# Interface changes in a minibinder against a Methylobacterium DUF6894 protein

The site on the DUF6894 domain-containing protein from Methylobacterium posed a mixed chemical problem: a binder had to cover nonpolar side chains from a helix and nearby strands while accommodating the acidic and basic residues around them. All structures and binding outcomes described here were computed, not measured.

Target sequence: MARYFFDIHNSKFSSRDTRGQECVGPDAVSECALRLLCDVARERPLEHMHSRLGATVRDESDDVVLTATVTLSTTWLDAA

Starting minibinder sequence: NLVKEFEELLEKELDKFEKKAEKGGDPEEALREVEKKLERIAKKYKKKVRDSGDDDEAVYLWATILIIFRNVKNDARQTAKRVKKERKKKKQQ

The two are predicted to dock like this:
């Protein structure tokens, strides 16, 4: 088990994770990042449609070990 | 600063929980109790964020409080697991 830091960002902001959380293995790290991104995106989905919402995961050595991205889109369909 | 206020409140509750769990009693019950308190605090601060007027600031604040909230909950859960494991080892000696 090791500690990982989940920084969240888009084109307008970056929120640095200074506390981190403990995760067991790469699948847990990936799931934590994706769940966090989804939780952020679902609160204000229209605010995320024009930029990528990303996570940059760092280990205790401050090395980036994983990146994750969520994009949201809708398309109005034109009936002839 | 809303983020600093939120983090300090969660840290305070985490510290109380850790002391209680280390002293004895059921760590799973203590965990359920602190998680309820953390959820109540998070609900209050989520409402404060929703009431802020700037959409870009609200997105930032929301992301930040979610990070802090999940980190503190994770630490509480890891403490409960560790205490339970340590007590099991003592019983087997």
């Amino acid at each position: 088990m090791a500690r990982y830091f989940f920084d969240i960002h888009n084109s307008k902001f970056s929120s640095r994770d200074t506390r981190g959380q403990e995760c067991v293995g790469p699948d847990a790290v990936s799931e934590c990042a994706l769940r966090l991104l989804c939780d952020v995106a679902r609160e204000r989905p229209l605010e995320h449609m024009h930029s990528r919402l990303g996570a940059t995961v760092r280990d205790e050595s401050d090395d980036v070990v994983l990146t994750a991205t969520v994009t949201l889109s809708t398309t109005w369909l034109d009936a002839a | 600063n809303l983020v600093k206020e939120f983090e300090e409140l969660l840290e305070k509750e985490l510290d109380k929980f850790e002391k209680k769990a280390e002293k004895g009693g059921d760590p799973e019950e203590a965990l359920r109790e602190v998680e309820k308190k953390l959820e109540r605090i998070a609900k209050k601060y989520k409402k404060k964020v929703r009431d802020s007027g700037d959409d870009d600031e609200a997105v930032y604040l929301w992301a930040t409080i979610l990070i802090i909230f999940r980190n503190v909950k994770n630490d509480a859960r890891q403490t409960a697991k560790r205490v339970k494991k340590e007590r099991k080892k003592k019983k087997q000696q």

The 93-residue binder met the target mainly through its third helix, where all changed positions lay unless stated otherwise. Each mutant was made from and compared with the baseline, the best design up to that point.

## E11V and A63F

Modeling suggested that, upon E11V and A63F, the binder lost much of its affinity. In binder helix 1, Val11 gave up the glutamate's salt bridge to target Arg19. Binder Ala63 had rested against target Ile8, Phe13 and Val40, whereas phenylalanine left Phe13 and reached His9, Asn10, Ser15 and Leu53. The lost charge, the added bulk or both may have been responsible.

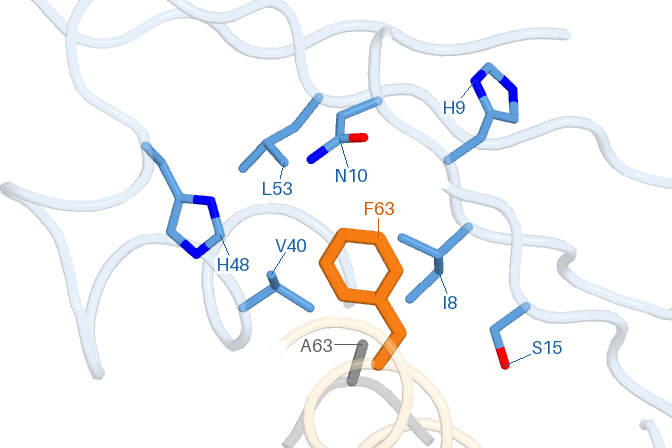
A63F with target Ile8, Ser15, Val40 and Leu53, showing the old side chain in gray, the new in orange and target residues in blue. These views use one predicted model apiece and draw its polar contacts as dashes; the description keeps to bonds found in a majority of the models.

## L14I and N71L

With L14I and N71L, predicted affinity fell sharply, and no reliable complex emerged. Binder Leu14, in helix 1, had only grazed target Arg19, but binder Asn71 had hydrogen-bonded to target Asp17 and Gln21. A leucine side chain cannot make those bonds, a plausible cost, although neither change was tested alone.

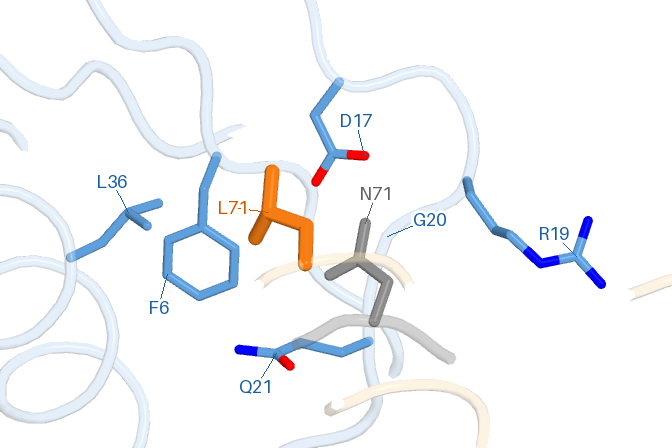
N71L with target Asp17, Arg19, Gly20 and Gln21.

## D55S and D75H

Following D55S and D75H, the binder was predicted to bind far more weakly and could not be placed with confidence. Binder Asp55 had formed a salt bridge with target Arg44, and binder Asp75 with target Arg3 and Arg19. Removing both carboxylates probably left these arginines poorly compensated.

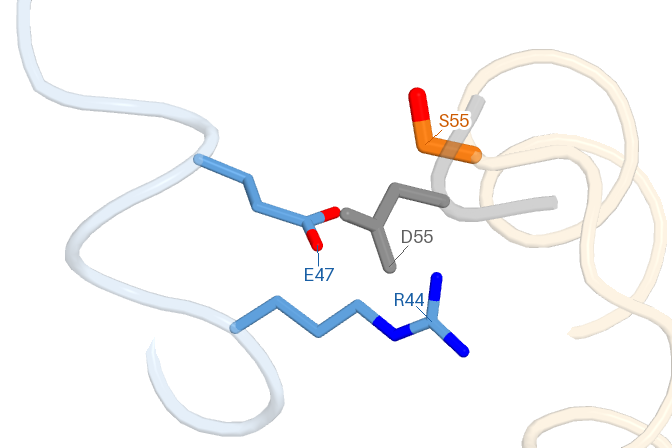
D55S with target Arg44 and Glu47.

## Q78A

When introduced into the binder, Q78A impaired predicted binding. Binder Gln78 had lain against target Met1, whereas alanine made no lasting contact, presumably because it was too short to reach.

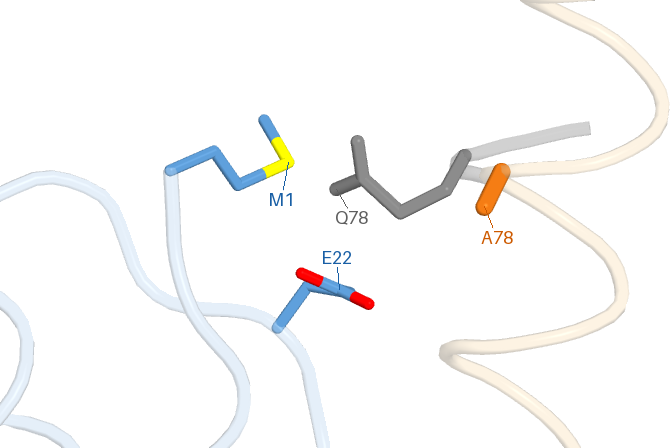
Q78A with target Met1 and Glu22.

## E11W and N74T

Modeling suggested a large loss of affinity upon E11W and N74T, leaving the binding mode uncertain. Binder Glu11 had paired with target Arg19, while binder Asn74 had touched target Gln21 and hydrogen-bonded to the Glu22 backbone. Tryptophan lacks the charge and threonine the amide, so either could have contributed.

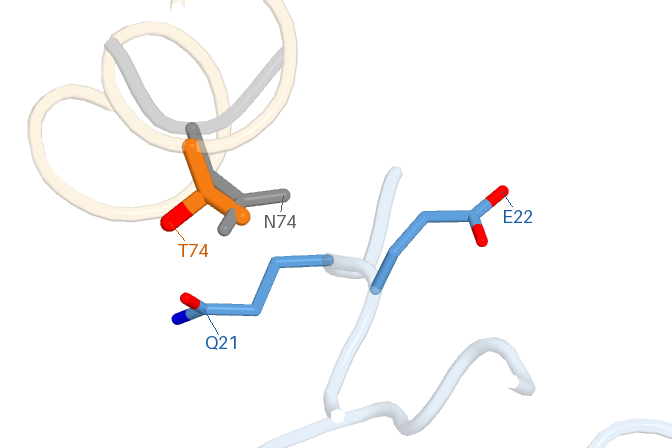
N74T, laid onto the earlier design's pose, with target Gln21 and Glu22.

## V59Y and R70F

With V59Y and R70F, computed affinity held roughly steady. Binder Tyr59 kept valine's contacts with target Phe13 and Glu47 and added others, including hydrogen bonds to His48 and the Val40 backbone. Binder Phe70 lost arginine's hydrogen bond to the target Cys32 backbone but lay against Arg35, Leu36 and Asp39. Gains and losses may have cancelled, and the starting design remained the baseline.

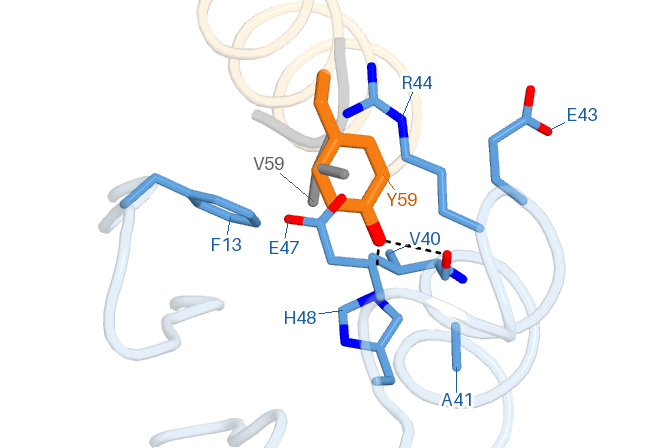
V59Y with target Phe13, Val40, Arg44, Glu47 and His48.

## D56E and R70H

Following D56E and R70H, the binder was predicted to bind more strongly, and both changes entered the baseline. Binder His70 stayed on target Leu36, added contact with Arg35, and hydrogen-bonded to Asp39 instead of the Cys32 backbone. Binder Glu56 lost aspartate's salt bridge to target Lys12 but escaped the like charge of Glu47. The new hydrogen bond or the reduced repulsion could have helped.

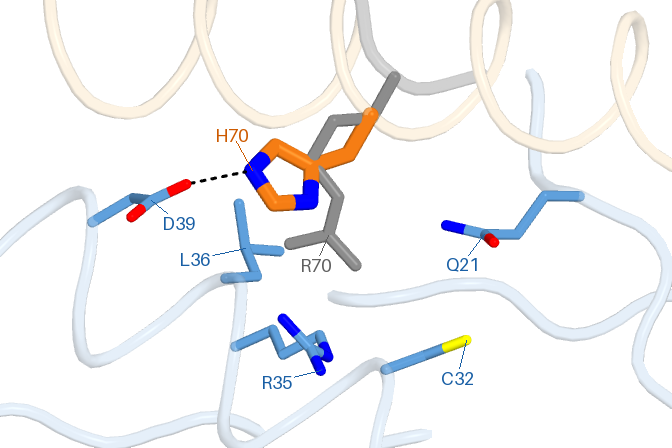
R70H with target Cys32, Arg35, Leu36 and Asp39.

## W62Y and N71H

Introduced together, W62Y and N71H severely impaired modeled binding. Binder Tyr62 touched target Glu43 and Arg44 as tryptophan had, and binder His71 kept asparagine's hydrogen bonds while reaching target Phe6. Some contacts lapsed elsewhere, including a hydrogen bond from binder Asn74 to target Gln21, but the contacts did not readily explain so large a loss.

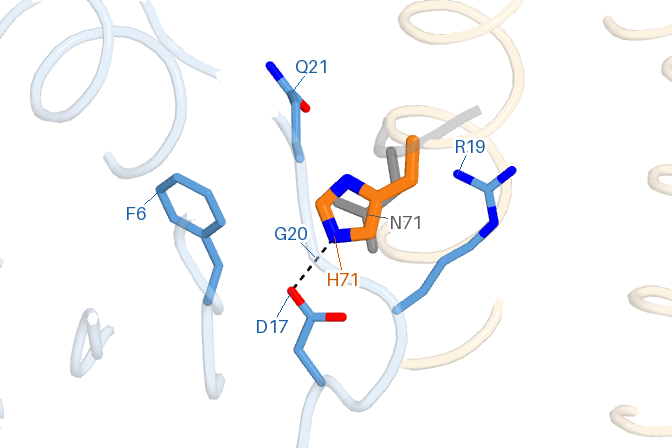
N71H with target Phe6, Asp17, Arg19 and Gln21.

## E56D and N71Q

Modeling suggested that, upon E56D and N71Q, the binder lost a great deal of affinity. Binder Asp56 recovered its salt bridge to target Lys12. Binder Gln71 still hydrogen-bonded to target Asp17 but no longer to Gln21. The longer amide may have fitted poorly, although its effect could not be separated from the reversion.

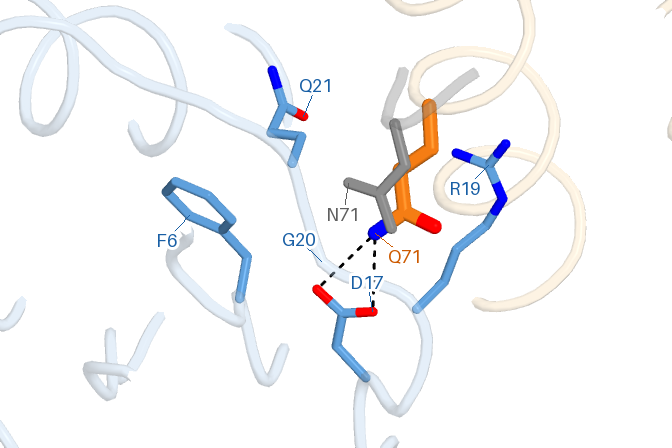
N71Q with target Asp17, Arg19, Gly20 and Gln21.

## I67F

With I67F alone, predicted affinity fell steeply, and no dependable arrangement of the complex was found. Binder Ile67 had nestled among target Ile8, Ser15, Asp17 and Leu36, a space probably too tight for a rigid aromatic ring.

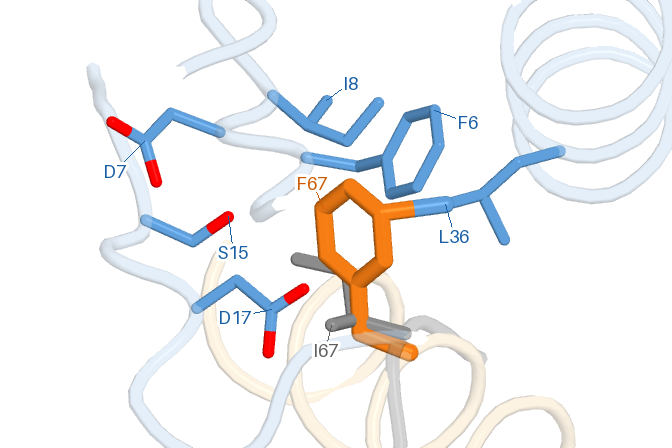
I67F with target Ile8, Ser15, Asp17 and Leu36.

## L66F

Following L66F, the binder was expected to bind more weakly. Binder Phe66 kept leucine's contacts with target Asp39 and Val40 and extended to Glu43. Placing more nonpolar surface against a carboxylate may have cost more than the added packing returned.

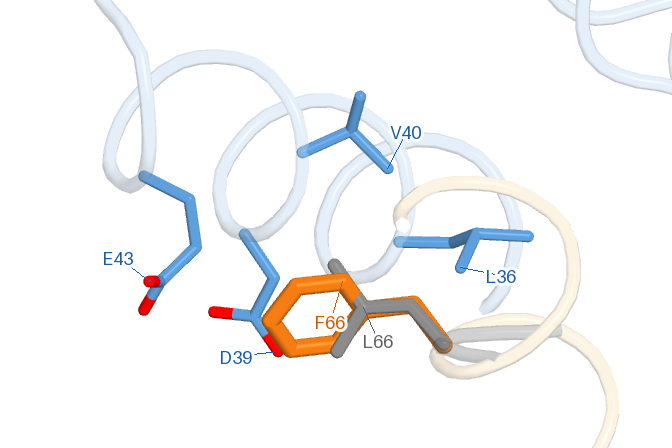
L66F with target Asp39, Val40 and Glu43.

## D55V

When introduced into the binder, D55V improved predicted binding, and it was carried forward. Binder Asp55 had paired with target Arg44 while sitting close to the like-charged Glu47. Valine gave up the salt bridge and rested against Glu47, suggesting that packing without repulsion was worth more here than the ion pair.

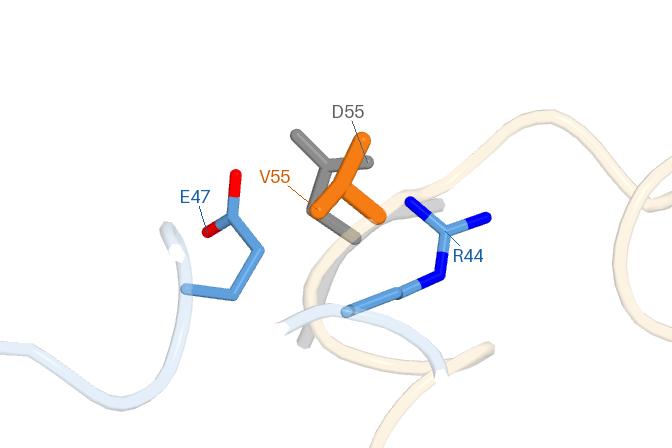
D55V with target Arg44 and Glu47.

## F69Y

Modeling suggested that, upon F69Y, the binder retained about the same affinity. Neither side chain at binder position 69 made persistent contact with the target, consistent with a neutral change, and the baseline was kept.

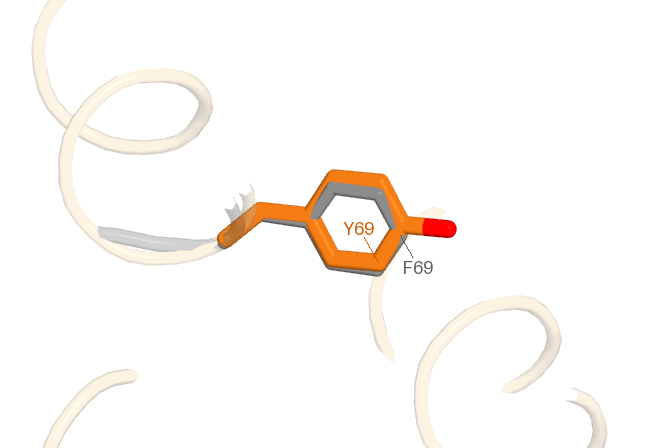
F69Y, with no target residue near enough to be drawn.

## N71S

With N71S, computed affinity rose, and the mutant became the baseline. Binder Ser71 exchanged asparagine's hydrogen bonds to target Asp17 and Gln21 for bonds to Arg19 and the Gly20 backbone. Target Arg19 also gained a salt bridge from binder Glu7 and packing from binder Ile68. The smaller polar side chain may have let this target loop settle closer to the binder.

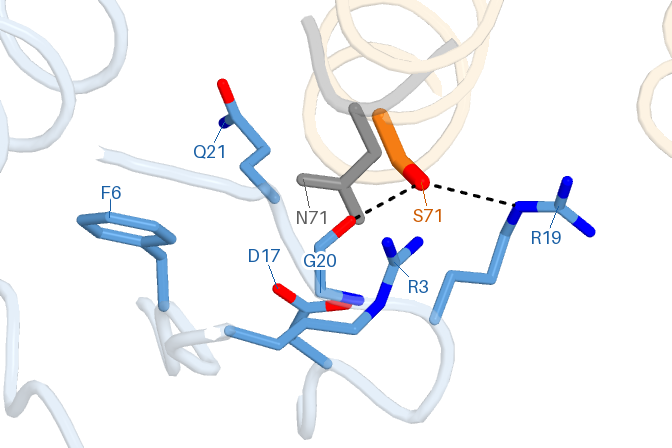
N71S with target Asp17, Arg19, Gly20 and Gln21.

## L66W

Following L66W, the binder was predicted to bind more weakly. Binder Trp66 kept leucine's packing on target Asp39 and Val40, reached Arg42, and hydrogen-bonded to Glu43 and the Asp39 backbone. However, binder Lys46 came near the like-charged target Arg42, and binder Ile68 left target Arg19. As with phenylalanine, extra bulk seemed unfavorable despite the added contacts.

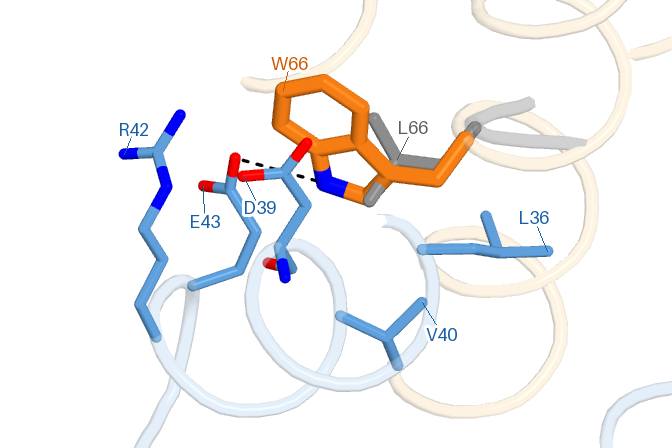
L66W with target Asp39, Val40, Arg42 and Glu43.

## Y60G

When introduced into the binder, Y60G had little effect on modeled binding and was not kept. Binder Tyr60 had lain against target Phe13 and Ser15, whereas glycine made only a backbone hydrogen bond to Ser15. The ring was apparently dispensable, or the new bond offset its loss.

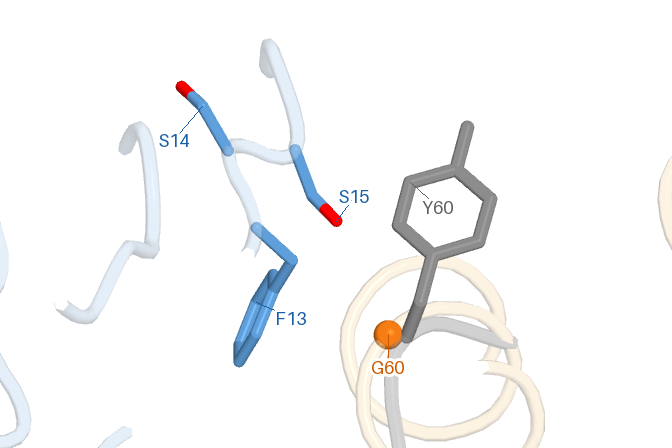
Y60G with target Phe13, Ser14 and Ser15.

## Q78E

Modeling suggested that affinity was about unchanged upon Q78E, so the baseline stood. Binder Glu78 touched target Met1 and Glu22 just as glutamine had. Together with the earlier loss for alanine, this implied that reach mattered more than charge.

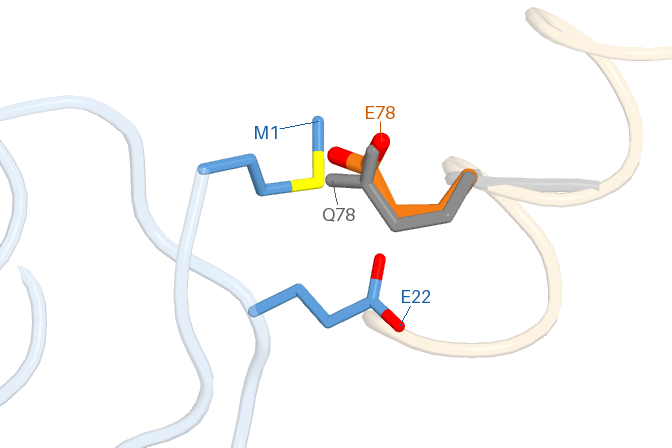
Q78E with target Met1 and Glu22.

## The design combining D55V, D56E, R70H and N71S

The best design carried D55V, D56E, R70H and N71S. It was predicted to bind far more strongly than the starting design, with a confidently modeled interface.

Final sequence: NLVKEFEELLEKELDKFEKKAEKGGDPEEALREVEKKLERIAKKYKKKVRDSGDVEEAVYLWATILIIFHSVKNDARQTAKRVKKERKKKKQQ

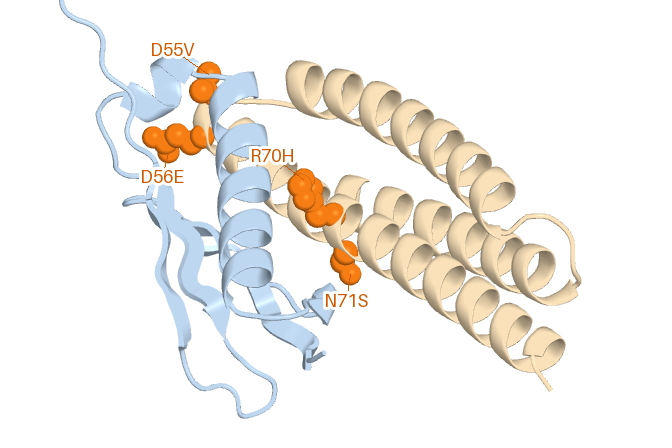
The whole final complex, with the target in pale blue, the binder in pale orange and side chains that differ from the start as orange spheres.

The predictions favored a helix presenting modestly sized nonpolar side chains, binder Ala63, Leu66 and Ile67, to the patch around target Ile8, Phe13 and Val40. Aromatic replacements were disfavored at 66 and especially 67, and possibly at 63, where phenylalanine was tried only alongside another change.

Around this core, they favored a small polar serine at binder position 71, facing target Arg19 and Gly20. Leucine, histidine and glutamine there all appeared in double mutants predicted to bind far more weakly. Valine was preferred to aspartate at binder position 55, beside target Glu47. Binder His70, bonded to target Asp39, was favored jointly with binder Glu56, which paired with target Lys12 in the final model. Binder position 78 fared better with a side chain long enough to reach target Met1.

Every mutant that removed binder Glu11 or Asp75, the acidic partners of target Arg19, lost much predicted affinity, although each carried a second change. Overall, the predictions favored keeping those charges and avoiding extra bulk at the center of the interface, even where it added contacts.